Fitting a nanobody to the aromatic face of a cold-shock domain

A phenylalanine lies exposed on a strand of this target, with two more phenylalanines and a tyrosine nearby and charged residues around them. The target is a cold-shock DNA-binding domain-containing protein from Bacteroidota, and the binder is a nanobody. Every structure and binding effect here is inferred by computation, not observed.

Target sequence: MKTGTVKFYNESKGYGFITEDGTKEDFFVHITGLNGGQIQQNDRVEFDTQEGRKGVNAVNVKKV

Starting nanobody: QVQLVETGGGLVQPGGSLRLSCTASGFDVILWIMTWYRQAPGKQRELVAVIIPEDGSTNYTDSVRGRFTISRDNTKNMVYLQMNSLKPEDTAVYYCNVYNGKSWGQGTQVTVSS

Predicted structure:
């Protein structure tokens, strides 16, 4: 379980990036990783990571 | 082996423009998420722009949206950052990389000063 802040989210294309607390690593998130939820820029989130085709993705993303 | 070489930086006045270039080797830029980061003195490296391989869509951090444009050229295996309406706050060393890439180039210095 990681925590972070949404850097940006492109609603029309269904992707965004999350900056992890502490490490400041950026993680790609696809709309499928939201499990039906919604996020927007500057939201605080919890998330897991999973290997994907484009590298390590944020998944199970939930606002906190 | 992956290598990134950034060029095109320089000293410009506020309101000026620069075009940064990134020459990539060891992989095809068209197949991967490509990024530009920047690091100002005393700050952590921050994500500035991304381009998604499948549809070429782009996104930007708020401070540069509308002023910067990321693009790529698969025939030259290059990524670009067109920077317009430059501000003193844009002063930083700029880096390109592949998403999740562990290898960083030397970067290119952009200095915006009146």
């Amino acid at each position: 379980m990681k925590t972070g802040t949404v850097k940006f989210y492109n609603e029309s294309k269904g992707y965004g990036f999350i900056t992890e607390d502490g490490t400041k690593e950026d993680f790609f998130v696809h709309i499928t990783g939201l499990n039906g939820g919604q996020i927007q820029q500057n939201d605080r989130v919890e998330f897991d990571t999973q290997e994907g085709r484009k590298g390590v993705n944020a998944v199970n993303v939930k606002k906190v | 082996q992956v290598q990134l070489v950034e060029t095109g930086g320089g000293l410009v006045q506020p309101g000026g423009s620069l075009r940064l270039s990134c020459t990539a080797s060891g992989f095809d830029v068209i197949l991967w998420i490509m990024t530009w980061y920047r690091q100002a003195p005393g700050k952590q490296r921050e994500l500035v722009a991304v381009i998604i391989p499948e549809d070429g869509s782009t996104n930007y951090t708020d401070s540069v949206r509308g002023r910067f444009t990321i693009s790529r050229d698969n025939t030259k295996n290059m990524v670009y950052l067109q920077m317009n309406s430059l501000k003193p706050e844009d002063t930083a060393v700029y880096y390109c990389n592949v998403y999740n890439g562990k290898s960083w180039g030397q970067g290119t210095q952009v200095t915006v000063s009146s």

Numbering runs sequentially along each chain, not by an antibody scheme. That phenylalanine is the target's Phe28, and its aromatic companions are Phe8, Tyr15 and Phe17. The starting nanobody covers them with its three binding loops, CDR1 to CDR3, and part of its framework.

The first design makes the edit I33E in CDR1, where the binder's isoleucine rests on target Phe28. It is predicted to be very harmful. No reliable pose emerges, but a likely reason is that a charged group makes a poor substitute for hydrocarbon against an aromatic ring.

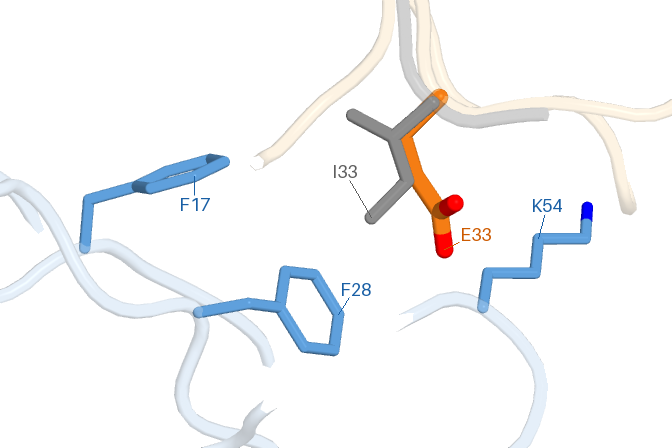
I33E near target Phe17, Phe28 and Lys54, with the old side chain gray, the new one orange and target residues blue. Dashes in these pictures mark polar contacts in a single prediction; some don't hold up in repeat predictions, and the text doesn't count them.

Next, W32E in CDR1 is paired with I52F in CDR2. The tryptophan grazes target Arg53, and the isoleucine lies against target Tyr15 and Phe28. The pair is predicted to be harmful. Glu32 forms a salt bridge with target Lys54 and Phe52 adds target Phe17, but the binder loses hydrogen bonds from Thr58 and Asn100, as well as Tyr99's contact with target Gly55. The new contacts may come at the cost of the fit elsewhere.

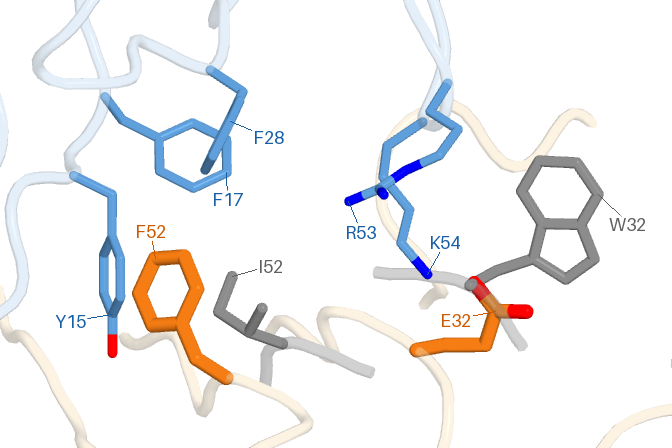
W32E and I52F with target Tyr15, Phe17, Phe28, Arg53 and Lys54.

Another design combines E54F in CDR2 with Y99L in CDR3. Glu54 only brushes target Lys54, while Tyr99 nestles among target Phe17, Phe27, Phe28, Gly55 and Val56 and hydrogen-bonds to the backbone of Phe28 and Val56. The prediction is that these edits are harmful. There is no dependable pose, though leucine lacks tyrosine's ring and hydroxyl, which could account for the loss.

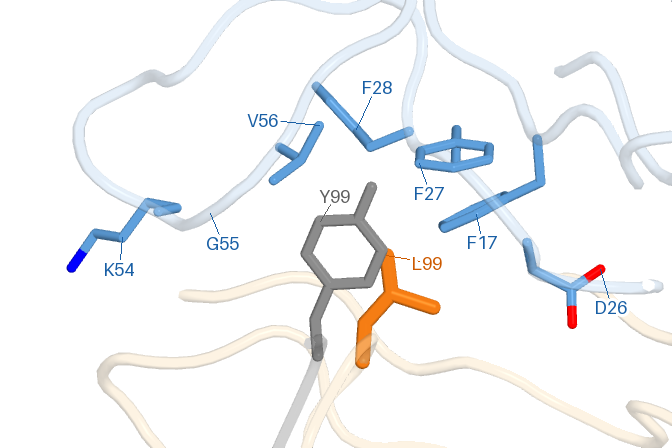
Y99L among target Phe17, Phe27, Phe28, Gly55 and Val56.

I33F puts an aromatic ring where the binder's isoleucine meets target Phe28. This is predicted to be very harmful, and the complex cannot be modelled with confidence. Since phenylalanine is also hydrophobic, the trouble is probably size or shape.

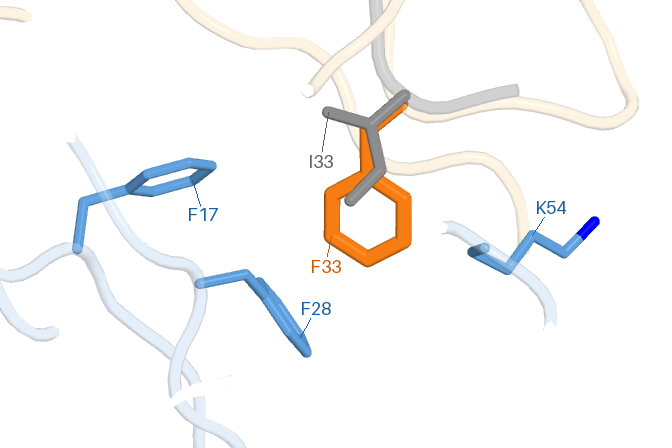
I33F beside target Phe17, Phe28 and Lys54.

In CDR2, S57A removes the hydroxyl from a serine that leans on target Lys13. The edit is predicted to be harmful. No trustworthy pose shows why, but a polar group may suit a spot next to a charged lysine.

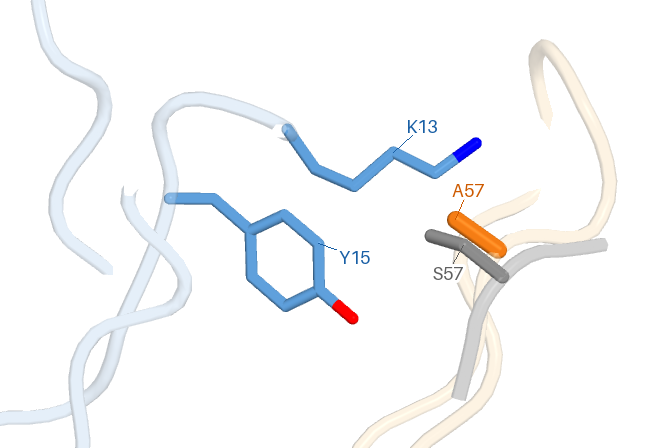
S57A near target Lys13 and Tyr15.

I33F now comes with Y99N, replacing two binder residues that touch target Phe28, one of which also bonds to its backbone. Together they are predicted to be very harmful, and the pose is uncertain. Asparagine is probably too short to stand in for tyrosine, but I33F is very harmful in the predictions even alone, so Y99N's share is unknown.

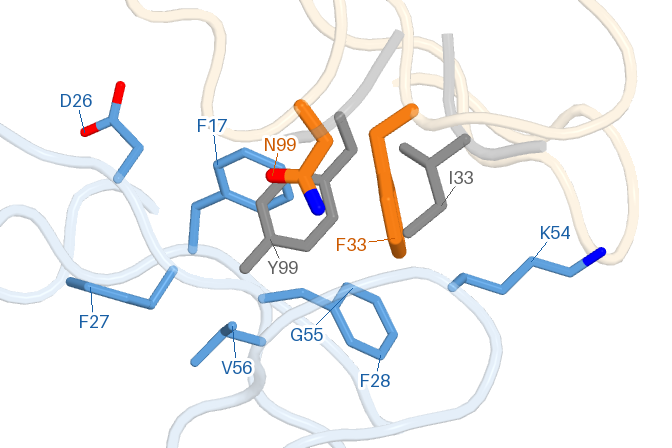
I33F and Y99N with target Phe17, Phe27, Phe28, Gly55 and Val56.

S57D, still on the starting sequence, places an aspartate where the serine touches target Lys13. It is predicted to be helpful. Asp57 forms a salt bridge with that lysine, hydrogen-bonds to target Asn10 and Tyr15, and rests against Lys13 and Tyr15. A short carboxylate seems well matched to these hydrogen-bond donors, enough to outweigh losing the binder's Glu46 salt bridge to target Lys7 and its Thr58 backbone bond to Tyr15. This becomes the best design so far, and S57D is carried forward.

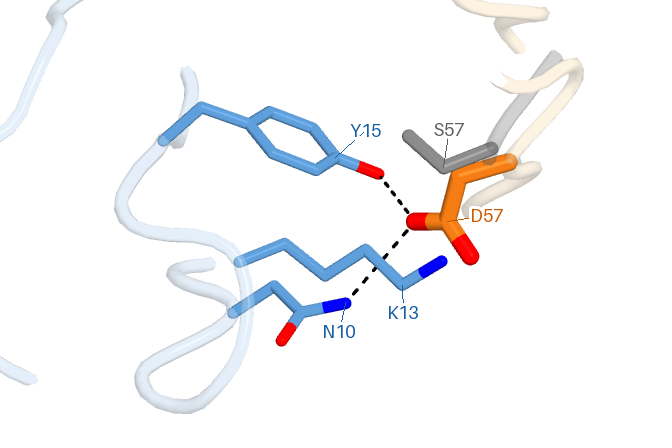
S57D with target Asn10, Lys13 and Tyr15.

On that background, N100G removes a CDR3 side chain that touches target Gly55 and hydrogen-bonds to the backbone of target Val56. The change is predicted to be harmless, with no real gain, and is not kept. Gly100 makes no lasting contact, suggesting that the asparagine's contacts contribute little.

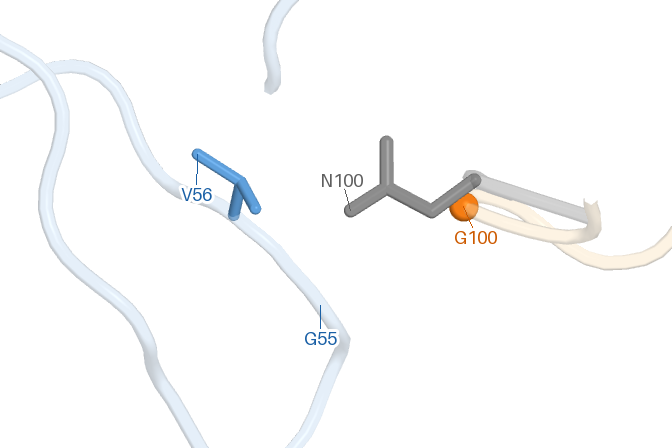
N100G beside target Gly55 and Val56.

The next design repeats N100G and adds W32N, replacing a tryptophan that now lies against target Lys54. Here too the edits are predicted to be harmless, and the best design so far stands. Neither new residue holds on to the target, so both old contacts appear dispensable.

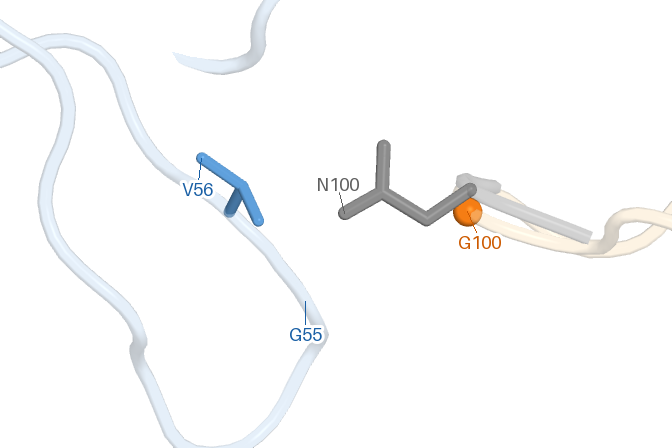
The N100G edit of this pair, with target Gly55 and Val56.

N100G is then joined by G101N, at a neighboring glycine with no stable target contact, in effect moving the asparagine one step along CDR3. The swap is predicted to be helpful. Neither new residue touches the target steadily, but the binder's Lys102 gains a salt bridge with target Glu25. Because N100G alone changes little, G101N seems to make the difference, at least beside Gly100, perhaps by reshaping the loop. Both edits join S57D in the best design so far.

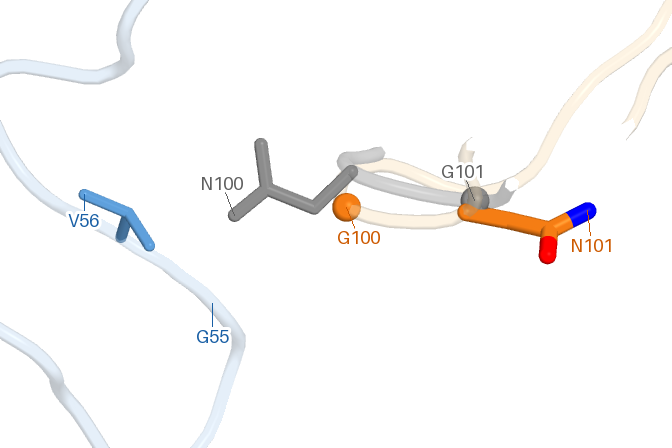
N100G and G101N near target Gly55 and Val56.

Back in CDR2, D57E is combined with N59L. Asp57 at this stage hydrogen-bonds to target Asn10 and Tyr15 and touches Lys13, while Asn59 sits on target Phe8. The combination is predicted to be very harmful. Leu59 spreads across target Phe8, Asn10, Tyr15 and Phe17, but Glu57 loses both hydrogen bonds. Glutamate may carry the same charge too far out, although the leucine could also be responsible.

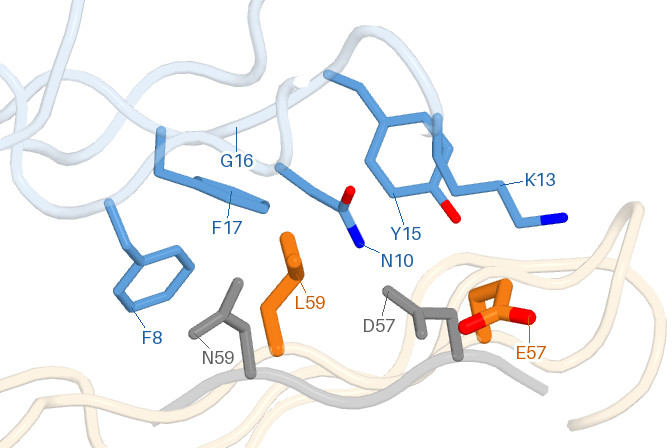
D57E and N59L with target Phe8, Asn10, Lys13, Tyr15 and Phe17.

D28P changes a CDR1 aspartate with no persistent target contact, and T58A a CDR2 threonine that now just skims target Tyr15. These two are predicted to be harmless and are not carried forward. Pro28 stays out of steady contact and Ala58 still skims the tyrosine, which probably explains the lack of effect.

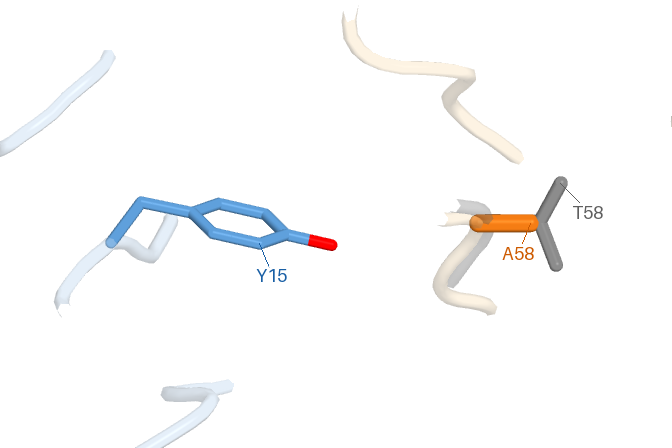
T58A beside target Tyr15.

L31W is tried together with I52F. Leu31 in CDR1 hydrogen-bonds through its backbone to target Lys54, and Ile52 rests on target Tyr15. The predicted effect is harmful. Trp31 keeps the backbone bond and Phe52 reaches target Phe8, Tyr15, Phe17 and Phe28, but the binder's Val50 loses Phe17. Both designs containing Phe52 give up other contacts, hinting at crowding, though that edit is never tested alone.

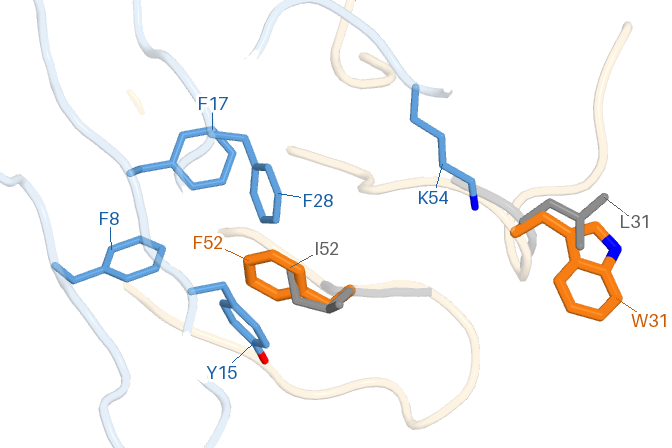
L31W and I52F with target Phe8, Tyr15, Phe17, Phe28 and Lys54.

W32Y and D57S replace the tryptophan on target Lys54 and the aspartate bonded to target Asn10 and Tyr15. They are predicted to be very harmful. Tyr32 has no steady contact, and Ser57 keeps Lys13 and a bond to Tyr15 but loses Asn10. New contacts from the binder's Pro53 and Thr58 do not make up the difference. Since Trp32 is replaced at little cost in an earlier design, losing the aspartate is the likelier cause.

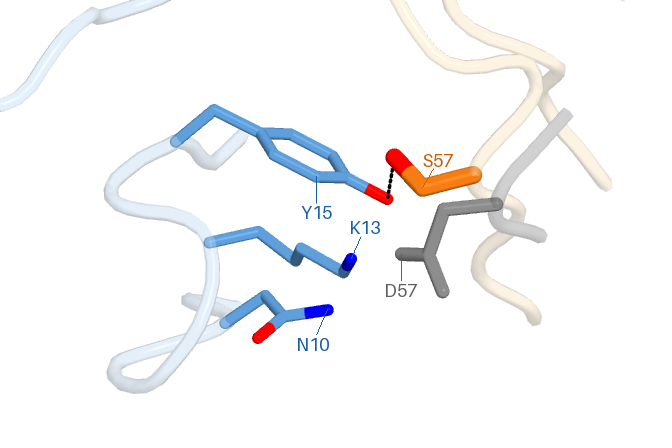
D57S near target Asn10, Lys13 and Tyr15.

T58A by itself trims the threonine at the edge of target Tyr15. It is predicted to be harmless, leaving the best design so far unchanged. Alanine makes the same glancing contact, so the threonine side chain apparently adds little.

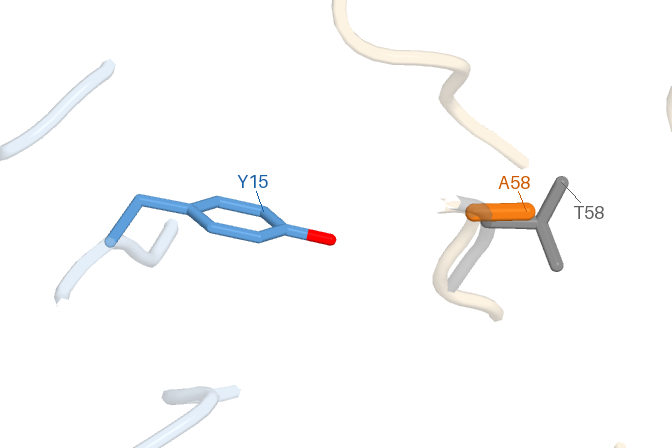
T58A as a single edit, with target Tyr15.

I33W puts tryptophan in place of the isoleucine, which now touches target Phe17 as well as Phe28. The substitution is predicted to be very harmful. Trp33 keeps both rings and adds target Tyr15, while the binder's Asp57 no longer lies against Tyr15 and its Tyr99 leaves target Gly55. The bulky ring may be pushing its neighbors out of place.

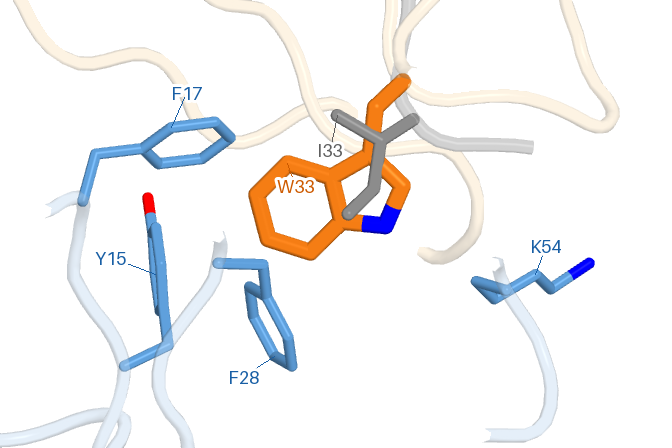
I33W against target Tyr15, Phe17, Phe28 and Lys54.

I33V shortens that same isoleucine, and D55F replaces a CDR2 aspartate that forms a salt bridge with target Lys13. This pairing is predicted to be very harmful. Val33 keeps target Phe17 but loses Phe28, and Phe55 hardly reaches the lysine. The missing packing, the missing charge pair or both could be the cause.

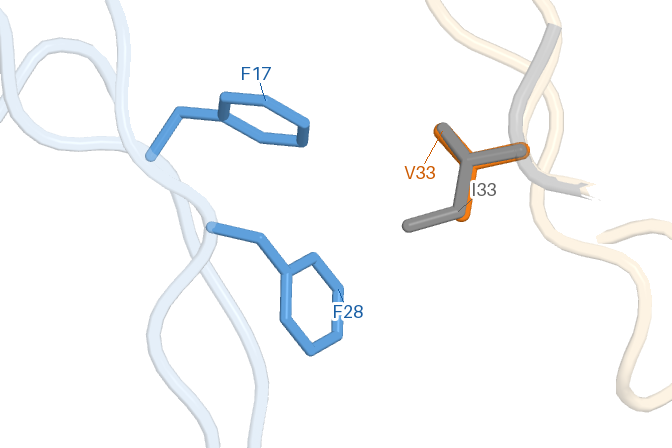
I33V with target Phe17 and Phe28.

The best design overall carries S57D, N100G and G101N. It is predicted to be far better than the start, with moderate confidence in the modelled interface.

Final nanobody: QVQLVETGGGLVQPGGSLRLSCTASGFDVILWIMTWYRQAPGKQRELVAVIIPEDGDTNYTDSVRGRFTISRDNTKNMVYLQMNSLKPEDTAVYYCNVYGNKSWGQGTQVTVSS

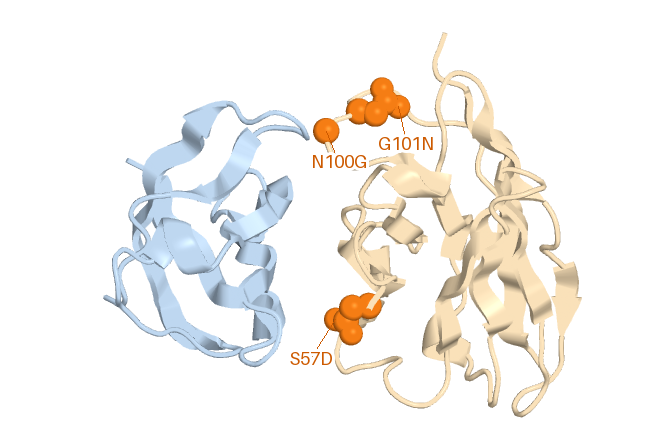
The whole final complex, with the target pale blue, the binder pale orange and the side chains that differ from the start as orange spheres.

The predictions favor a binder that covers the target's aromatic face with modestly sized aliphatic side chains, at Ile33, Leu47, Val50 and Ile52, plus Tyr99 for both ring packing and backbone hydrogen bonds. The evidence is clearest for Ile33, where glutamate, phenylalanine and tryptophan are each strongly disfavored. Support for Ile52 and Tyr99 comes from paired edits, and for Leu47 and Val50 only from modelled contacts.

Around that face, the predictions favor well-placed charges: a short acid at binder position 57 for target Asn10, Lys13 and Tyr15, Asp55 for the same lysine, and a CDR3 with Gly100 and Asn101, in which Lys102 reaches target Glu25. Binder positions 28, 32 and 58 look more forgiving. The changes to avoid are adding bulk or charge over the aromatic rings and giving up Asp57, even when the new design seems to touch more of the target.